The target is the putative tail fiber protein gp53-like C-terminal domain-containing protein from Enterobacteriaceae.

Target sequence (residues cited without a prefix): MTGVFDSNGYLKIPAIIGGVKKTLIIQWGQGNNTPSATSQTSYPIPFPEKVFQVIPIGFQVAGNQQSFVTLNSTTPLDKFTWNGFFVPGGTAPSLSSQAGQVSCRYIVIGW

Starting antibody Fv (heavy chain H: and light chain L:, each numbered sequentially): VH: QVQLVQSGAEVKKPGASVKVSCKAFGYTSENDKVHWVRQAPGQGLEWVGWIRPSNGVTNYAQKFQGRVTMTRDTSISTAYMELSRLRSDDTAVYYCARPKYEGGPLEIWGQGTMVTVSS VL: DIQMTQSPSSVSASVGDRVTIACRASESIENFLNWYQQRPGKAPQLLIYAASNLQSGVPSRFSGSGSGTDFTLTINSLQPEDFATYYCQQDYGIALTFGGGTKLEIK

Backbone model:
Amino acid sequence: MTGVFDSNGYLKIPAIIGGVKKTLIIQWGQGNNTPSATSQTSYPIPFPEKVFQVIPIGFQVAGNQQSFVTLNSTTPLDKFTWNGFFVPGGTAPSLSSQAGQVSCRYIVIGW
Amino acid sequence: QVQLVQSGAEVKKPGASVKVSCKAFGYTSENDKVHWVRQAPGQGLEWVGWIRPSNGVTNYAQKFQGRVTMTRDTSISTAYMELSRLRSDDTAVYYCARPKYEGGPLEIWGQGTMVTVSS
Amino acid sequence: DIQMTQSPSSVSASVGDRVTIACRASESIENFLNWYQQRPGKAPQLLIYAASNLQSGVPSRFSGSGSGTDFTLTINSLQPEDFATYYCQQDYGIALTFGGGTKLEIK
Repeated sequence: MTGVFDSNGYLKIPAIIGGVKKTLIIQWGQGNNTPSATSQTSYPIPFPEKVFQVIPIGFQVAGNQQSFVTLNSTTPLDKFTWNGFFVPGGTAPSLSSQAGQVSCRYIVIGW
Repeated sequence: QVQLVQSGAEVKKPGASVKVSCKAFGYTSENDKVHWVRQAPGQGLEWVGWIRPSNGVTNYAQKFQGRVTMTRDTSISTAYMELSRLRSDDTAVYYCARPKYEGGPLEIWGQGTMVTVSS
Repeated sequence: DIQMTQSPSSVSASVGDRVTIACRASESIENFLNWYQQRPGKAPQLLIYAASNLQSGVPSRFSGSGSGTDFTLTINSLQPEDFATYYCQQDYGIALTFGGGTKLEIK
């Protein structure tokens, strides 16, 4: 068994790097913002060793509005933190204070 | 708005097992972890582990690895913690708790289940 | 596992006092630190999350500060209902760990 193919899923890829067996892990999913602070999203499974990169993108569920996200912490093995910004048409971005107003879709790579 | 209700107190002998239930009332996401935390009489809090109900993935504290099993039944919004080969130092109140946000702090706590292990 | 050390283990104070409780992590936990209040015979209640964010319904006399390894819970103008045990807890690591607790007693 090398992964779970679902909307929140992962794939384990065995490799030989410098003569040593290592497993690359690619994971993907979505998290929703919290109402008042930095949001947190857990990976489907924890990484055993290290997170290389988290590649986030903001997702808006309603209307012709825009959203984007910024990363905070990406060092934990089982989660990352981010801020969700809501951009109503014609105005400056503001930190979203309404739960679920901004979603963060992501791909994460590590081992 | 969410409420966690645990099963009743248990008295067990050393070597037995105990299974505690934690039923959620109100709206919950099955992607949120359900944590278990215990507290021996007069002692501090000790994390036992968590289960994610949506996929059954678990994470146990090293101290309990091999003795604890966490399961769930999503059809009735219930998580379970089973602790085997009980010893007298397993006597504690066992709490279930749900996070404020995925992977976050423990916001909602059950009422606790007293497990007494005595000969 | 990341060890969490609370100090003091107990503190005596009077209503109206300012009380400070310290929590130290054995390695950097960034801001992944939470504070709980537990009254006798009750389940813990979340007070502060992510080091400094006040949980809904918690009075503004409570505040949290710190990052990395050193964290502080402060209670300004202590009230009678604040006499309880306080726990810090980290959720940076794979395994969650709690501090040993600080019992706040009336002087």

All structures and binding changes here are computed, not measured.

## Variant 1

The mutant combining H:Tyr101 to Lys, H:Gly103 to Leu, L:Tyr92 to Trp and L:Gly93 to Ser is predicted to have far lower affinity than its parent, the starting design. In the parent, H:Tyr101 rests against Thr34 and Gln40, the H:Gly103 backbone hydrogen-bonds to Gln40, and L:Tyr92 hydrogen-bonds to Thr75. Enlarging both glycines could crowd the interface, but the variant cannot be placed reliably, leaving the cause open.

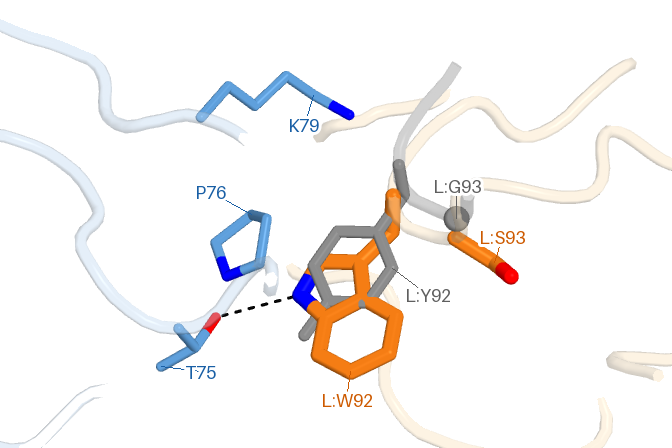
L:Tyr92 to Trp and L:Gly93 to Ser near Thr75, Pro76 and Lys79, with old side chains gray, new ones orange and target residues blue. Throughout, dashed lines are the polar contacts of just the one model drawn; some don't hold up in repeat predictions, and the text doesn't count them.

## Variant 2

With L:Glu30 to Asn and L:Tyr92 to Trp, predicted binding comes out far weaker than the parent's. Both original residues hydrogen-bond to Thr75, and the glutamate also reaches Ser73. A shorter amide and a ring without a hydroxyl may disrupt this network, although no dependable structure confirms it.

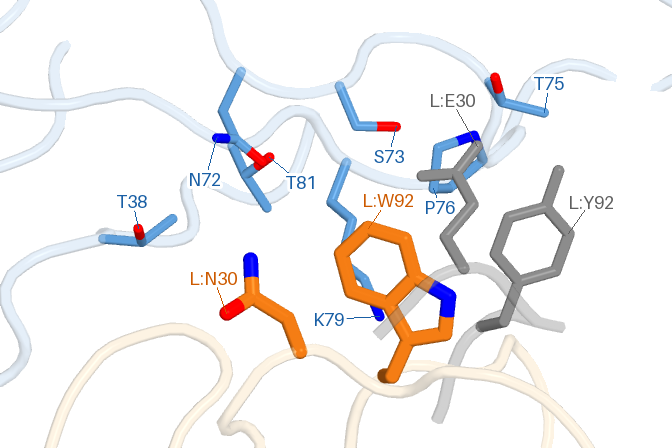
L:Tyr92 to Trp and L:Glu30 to Asn near Ser73, Thr75 and Pro76.

## Variant 3

Modelling places H:Gly103 to Gln with L:Glu30 to Ser far below the parent. Glutamine might distort the backbone that bonds to Gln40, and serine may be too short to reach Ser73 and Thr75. The new contacts are too uncertain to tell.

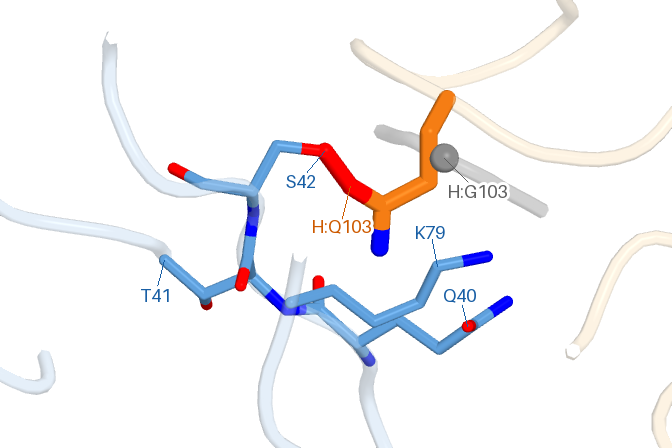
H:Gly103 to Gln near Gln40, Ser42 and Lys79.

## Variant 4

H:Tyr101 to Thr with L:Phe32 to Glu yields a binder expected to grip far less firmly than the parent. Both mutations remove interface rings, the phenylalanine lying across Ser73, Pro76, Lys79 and Thr81. A carboxylate, costly to bury, probably substitutes poorly there, though no reliable complex emerges.

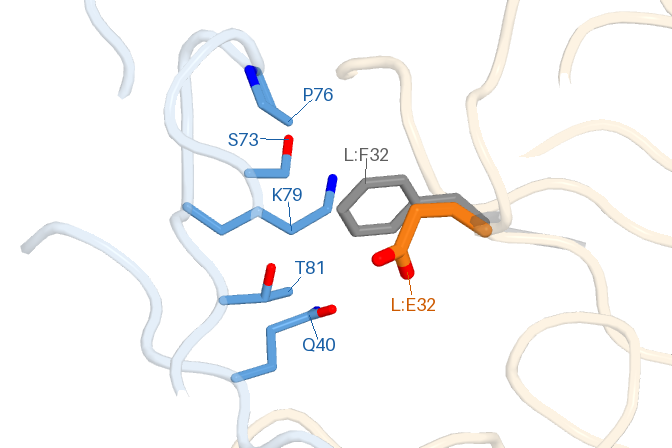
L:Phe32 to Glu, overlaid on the parent's pose near Ser73, Pro76, Lys79 and Thr81.

## Variant 5

Within the binding loops, H:Gly104 to Asp with L:Ile94 to Val is predicted to favor binding greatly. Glycine only grazes Gln40, whereas aspartate sits against Thr34 and hydrogen-bonds to it and Ser36. Valine keeps isoleucine's contacts with Pro46 and Asp78 but loses Leu77.

A carboxylate suits this hydroxyl-bearing target loop, although neither mutation is tested alone. This variant becomes the parent.

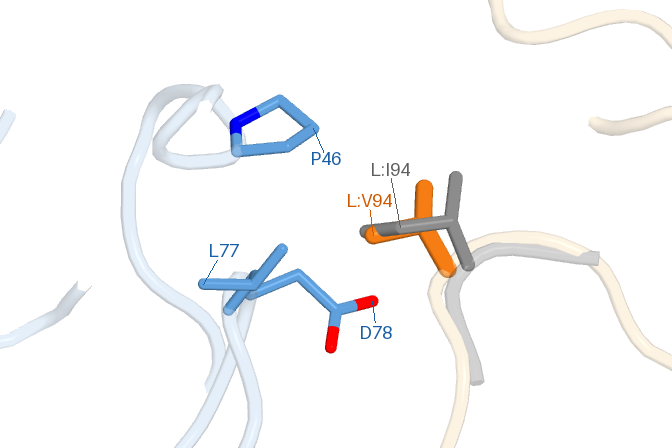
L:Ile94 to Val near Pro46, Leu77 and Asp78.

## Variant 6

Upon mutation of H:Pro105 to Leu and L:Tyr49 to Asn, the complex is predicted to form more readily. Proline has no lasting target contact, and leucine only brushes Gln40. The framework tyrosine touches Ser36 and bonds to the Ala37 backbone, while asparagine scarcely reaches Ser36.

Nearby, H:Glu102 gains packing against Gly31 and hydrogen bonds to Asn32, though other bonds disappear, including that from H:Asp104 to Ser36. Removing a rigid proline and a bulky ring may let CDR-H3 settle differently. Both mutations carry forward into the new parent.

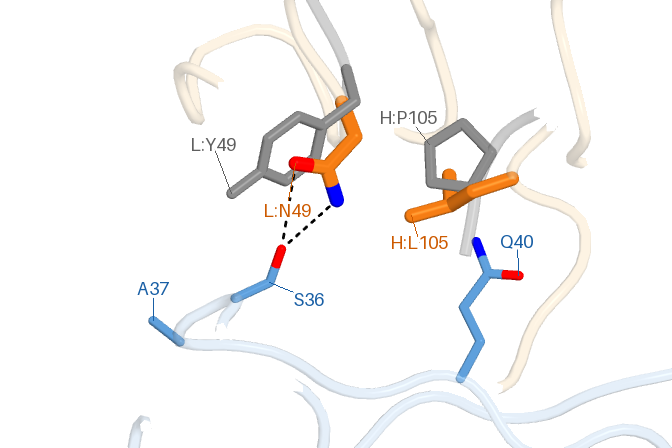
L:Tyr49 to Asn and H:Pro105 to Leu near Ser36, Ala37 and Gln40.

## Variant 7

The mutant carrying H:Arg52 to Lys and L:Asn49 to Tyr is classed as roughly neutral for predicted affinity. Lysine retains arginine's hydrogen bond to the Tyr43 backbone but loses its packing against Pro44, while tyrosine regains Ser36. These changes may offset each other, and the parent stays.

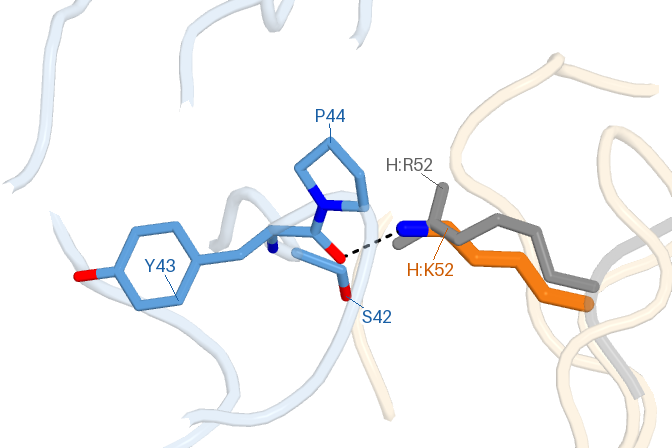
H:Arg52 to Lys near Ser42, Tyr43 and Pro44.

## Variant 8

With H:Tyr101 to Val and L:Asn49 to Ser, computed binding is weaker than the parent's. Tyrosine spans Thr34, Pro35 and Ala99, whereas valine meets Asn32 and Thr34, and neighboring H:Glu102 loses some of its hold on Asn32. Serine gives up a marginal contact with Ser36. The lost reach of the ring is a plausible contributor.

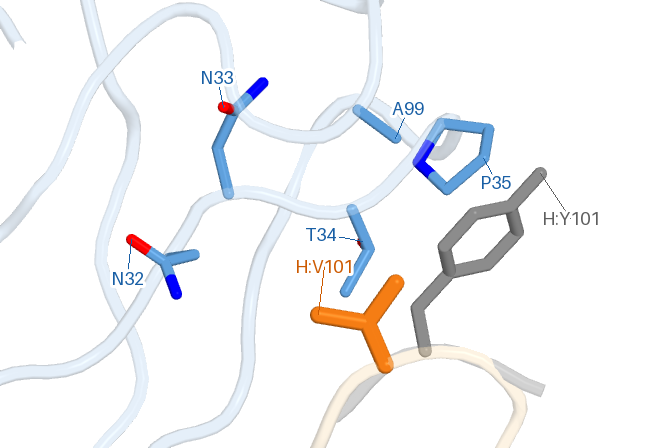
H:Tyr101 to Val near Asn32, Thr34, Pro35 and Ala99.

## Variant 9

Computation ranks the combination of H:Trp50 to Ala, H:Leu105 to Thr, L:Phe32 to Asn and L:Gly93 to Tyr far below the parent. Alanine abandons tryptophan's contact with Pro46, and asparagine reduces phenylalanine's broad footprint to a glancing touch on Thr81. Threonine, like leucine, hardly meets Gln40. The new tyrosine reaches Pro76, but apparently cannot repay the aromatic packing lost elsewhere.

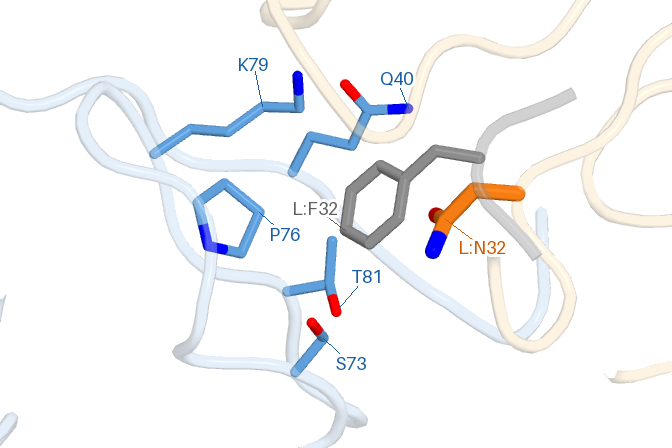
L:Phe32 to Asn near Ser73, Pro76, Lys79 and Thr81.

## Variant 10

H:Arg52 to Met with L:Asn53 to Met gives a binder predicted to hold about as firmly as the parent, which is retained. At H:52, methionine cannot donate arginine's hydrogen bond to the Tyr43 backbone, while L:53 remains peripheral beside Ser36. That bond may be dispensable, or offset by gains such as a backbone bond from L:Gly93 to Lys79.

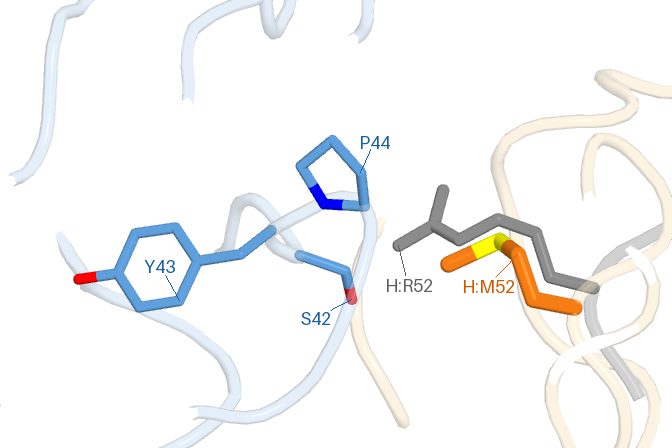
H:Arg52 to Met near Ser42, Tyr43 and Pro44.

## Variant 11

In the CDR3 loops, H:Asp104 to Tyr with L:Gly93 to Trp strongly disfavors modelled binding. In the current parent, the aspartate forms a salt bridge with Lys79, despite nearby Asp78, and a backbone hydrogen bond to Gln40. Tyrosine merely leans on Gln40, and tryptophan hardly touches Lys79. H:Tyr101 and H:Glu102 also lose packing, suggesting that lost charge and added bulk unsettle the interface.

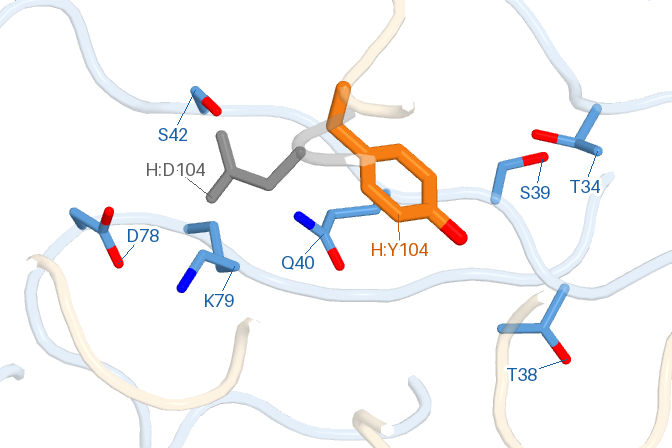
H:Asp104 to Tyr near Gln40, Asp78 and Lys79.

## Variant 12

After L:Gln55 to Tyr and L:Tyr92 to Ile, the complex is expected to form about as readily, so the parent stays. Neither residue at L:55 engages the target. Isoleucine loses most of tyrosine's packing against Thr75 and Pro76, but L:Glu30 now packs against Thr75 and the L:Gly93 backbone bonds to Lys79, perhaps compensating.

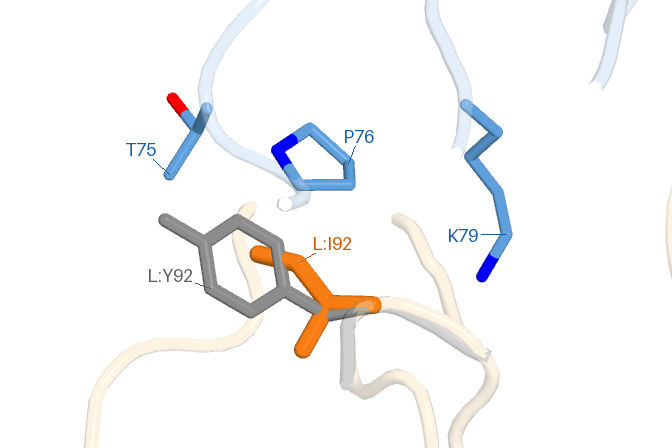
L:Tyr92 to Ile near Thr75, Pro76 and Lys79.

## Variant 13

The mutant with H:Lys33 to Glu, H:Tyr101 to Phe, H:Glu102 to Gln and L:Gln55 to Ala is predicted to be strongly affinity-reducing. The parent's H:Lys33 forms a salt bridge with Asp78, so glutamate could turn attraction into repulsion. Glutamine might also alter the hydrogen bonds to Asn32. Without a trustworthy structure, both explanations remain tentative.

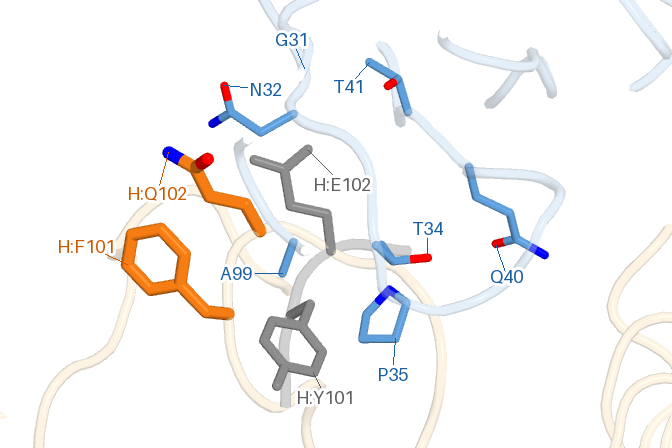
H:Glu102 to Gln and H:Tyr101 to Phe, overlaid on the parent's pose near Gly31, Asn32, Pro35 and Ala99.

## Variant 14

With H:Arg52 to Lys, H:Tyr101 to Phe, L:Ala95 to Arg and L:Leu96 to Arg, predicted binding comes out stronger than the parent's. Lysine preserves the bond to the Tyr43 backbone, and phenylalanine keeps Pro35 and Ala99 while releasing Thr34. L:95 stays out of contact.

Where leucine had no steady partner, L:Arg96 forms a salt bridge with Asp78, albeit near the like-charged Lys79. L:Asp91 also gains a salt bridge to Lys79. Better charge pairing plausibly contributes, though no mutation is isolated. This variant becomes the parent.

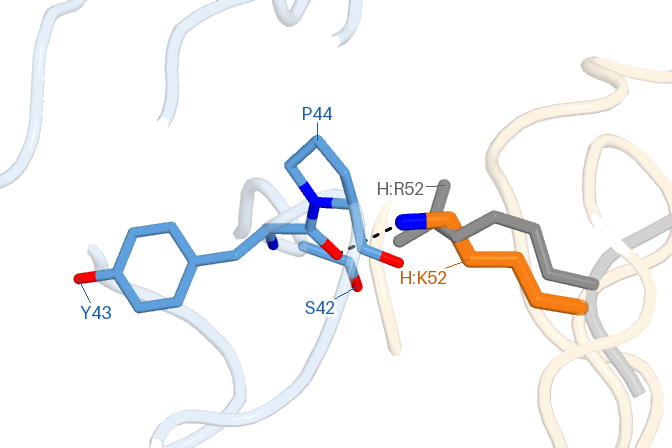
H:Arg52 to Lys near Ser42, Tyr43 and Pro44.

## Variant 15

Prediction puts the set of H:Asn31 to Tyr, H:Glu102 to Ile, H:Asp104 to Gly and L:Glu30 to Asp below the parent. Tyrosine improves a faint contact with Asn8. However, isoleucine loses the hydrogen bonds to Asn32, glycine loses the Lys79 salt bridge, and the shorter L:Asp30 keeps Thr75 but misses Ser73. Together, these polar losses probably outweigh the added packing.

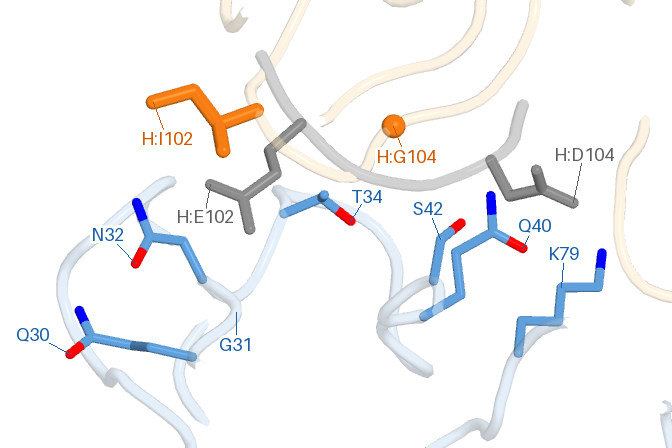
H:Glu102 to Ile and H:Asp104 to Gly near Asn32, Gln40 and Lys79.

## Variant 16

Combining H:Lys33 to Glu, H:Glu102 to Thr, H:Leu105 to Pro and L:Val94 to Ile yields a far looser predicted grip than the parent's. Lysine's bonds to Ser42 and Asp78 give way to a negative charge beside Asp78. Threonine loses Gly31 and Asn32, proline retreats from Gln40, and H:Asp104 loses its Lys79 salt bridge. Isoleucine touches the same residues as valine. Disrupted charge pairing likely contributes, consistent with variant 13.

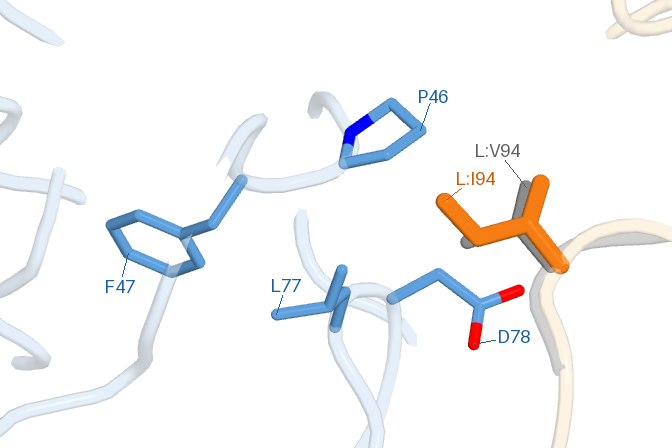
L:Val94 to Ile near Pro46, Leu77 and Asp78.

## What the predictions favor

Variant 14 ranks highest, with a confidently modelled interface and far better predicted binding than the start.

Its sequence: VH: QVQLVQSGAEVKKPGASVKVSCKAFGYTSENDKVHWVRQAPGQGLEWVGWIKPSNGVTNYAQKFQGRVTMTRDTSISTAYMELSRLRSDDTAVYYCARPKFEGDLLEIWGQGTMVTVSS VL: DIQMTQSPSSVSASVGDRVTIACRASESIENFLNWYQQRPGKAPQLLINAASNLQSGVPSRFSGSGSGTDFTLTINSLQPEDFATYYCQQDYGVRRTFGGGTKLEIK

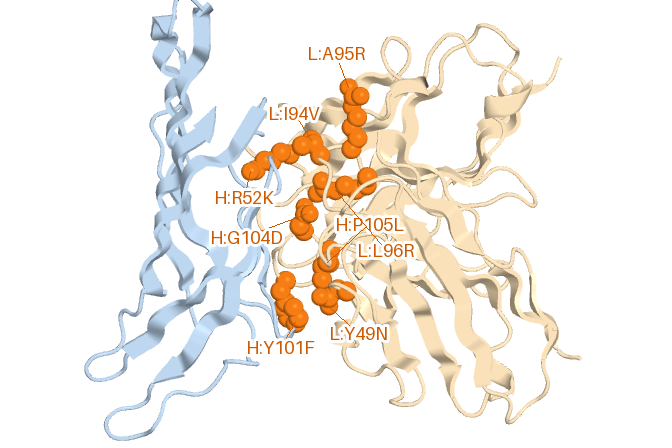
The whole final complex, with the target pale blue, the binder pale orange and side chains differing from the start as orange spheres.

The predictions favor complementary charges around Asp78 and Lys79: basic H:Lys33 and L:Arg96 for the former, acidic H:Asp104 and L:Asp91 for the latter. They also favor long hydrogen-bond acceptors, with H:Glu102 reaching Asn32 and L:Glu30 reaching Ser73 and Thr75.

Aromatic rings appear to suit the target's prolines: H:Trp50 on Pro46, H:Phe101 on Pro35 and L:Phe32 on Pro76. Aliphatic L:Val94 and H:Leu105 add packing, while H:52 accepts Arg, Lys or Met, and L:92 accepts Tyr or Ile.

Because the mutations come in groups, each preference is an inference. The predictions argue against an acid at H:33, small replacements for the rings at H:50, H:101 and L:32, removing or shortening the interface acids, tryptophan at L:92, and bulky replacements for H:Gly103 or L:Gly93.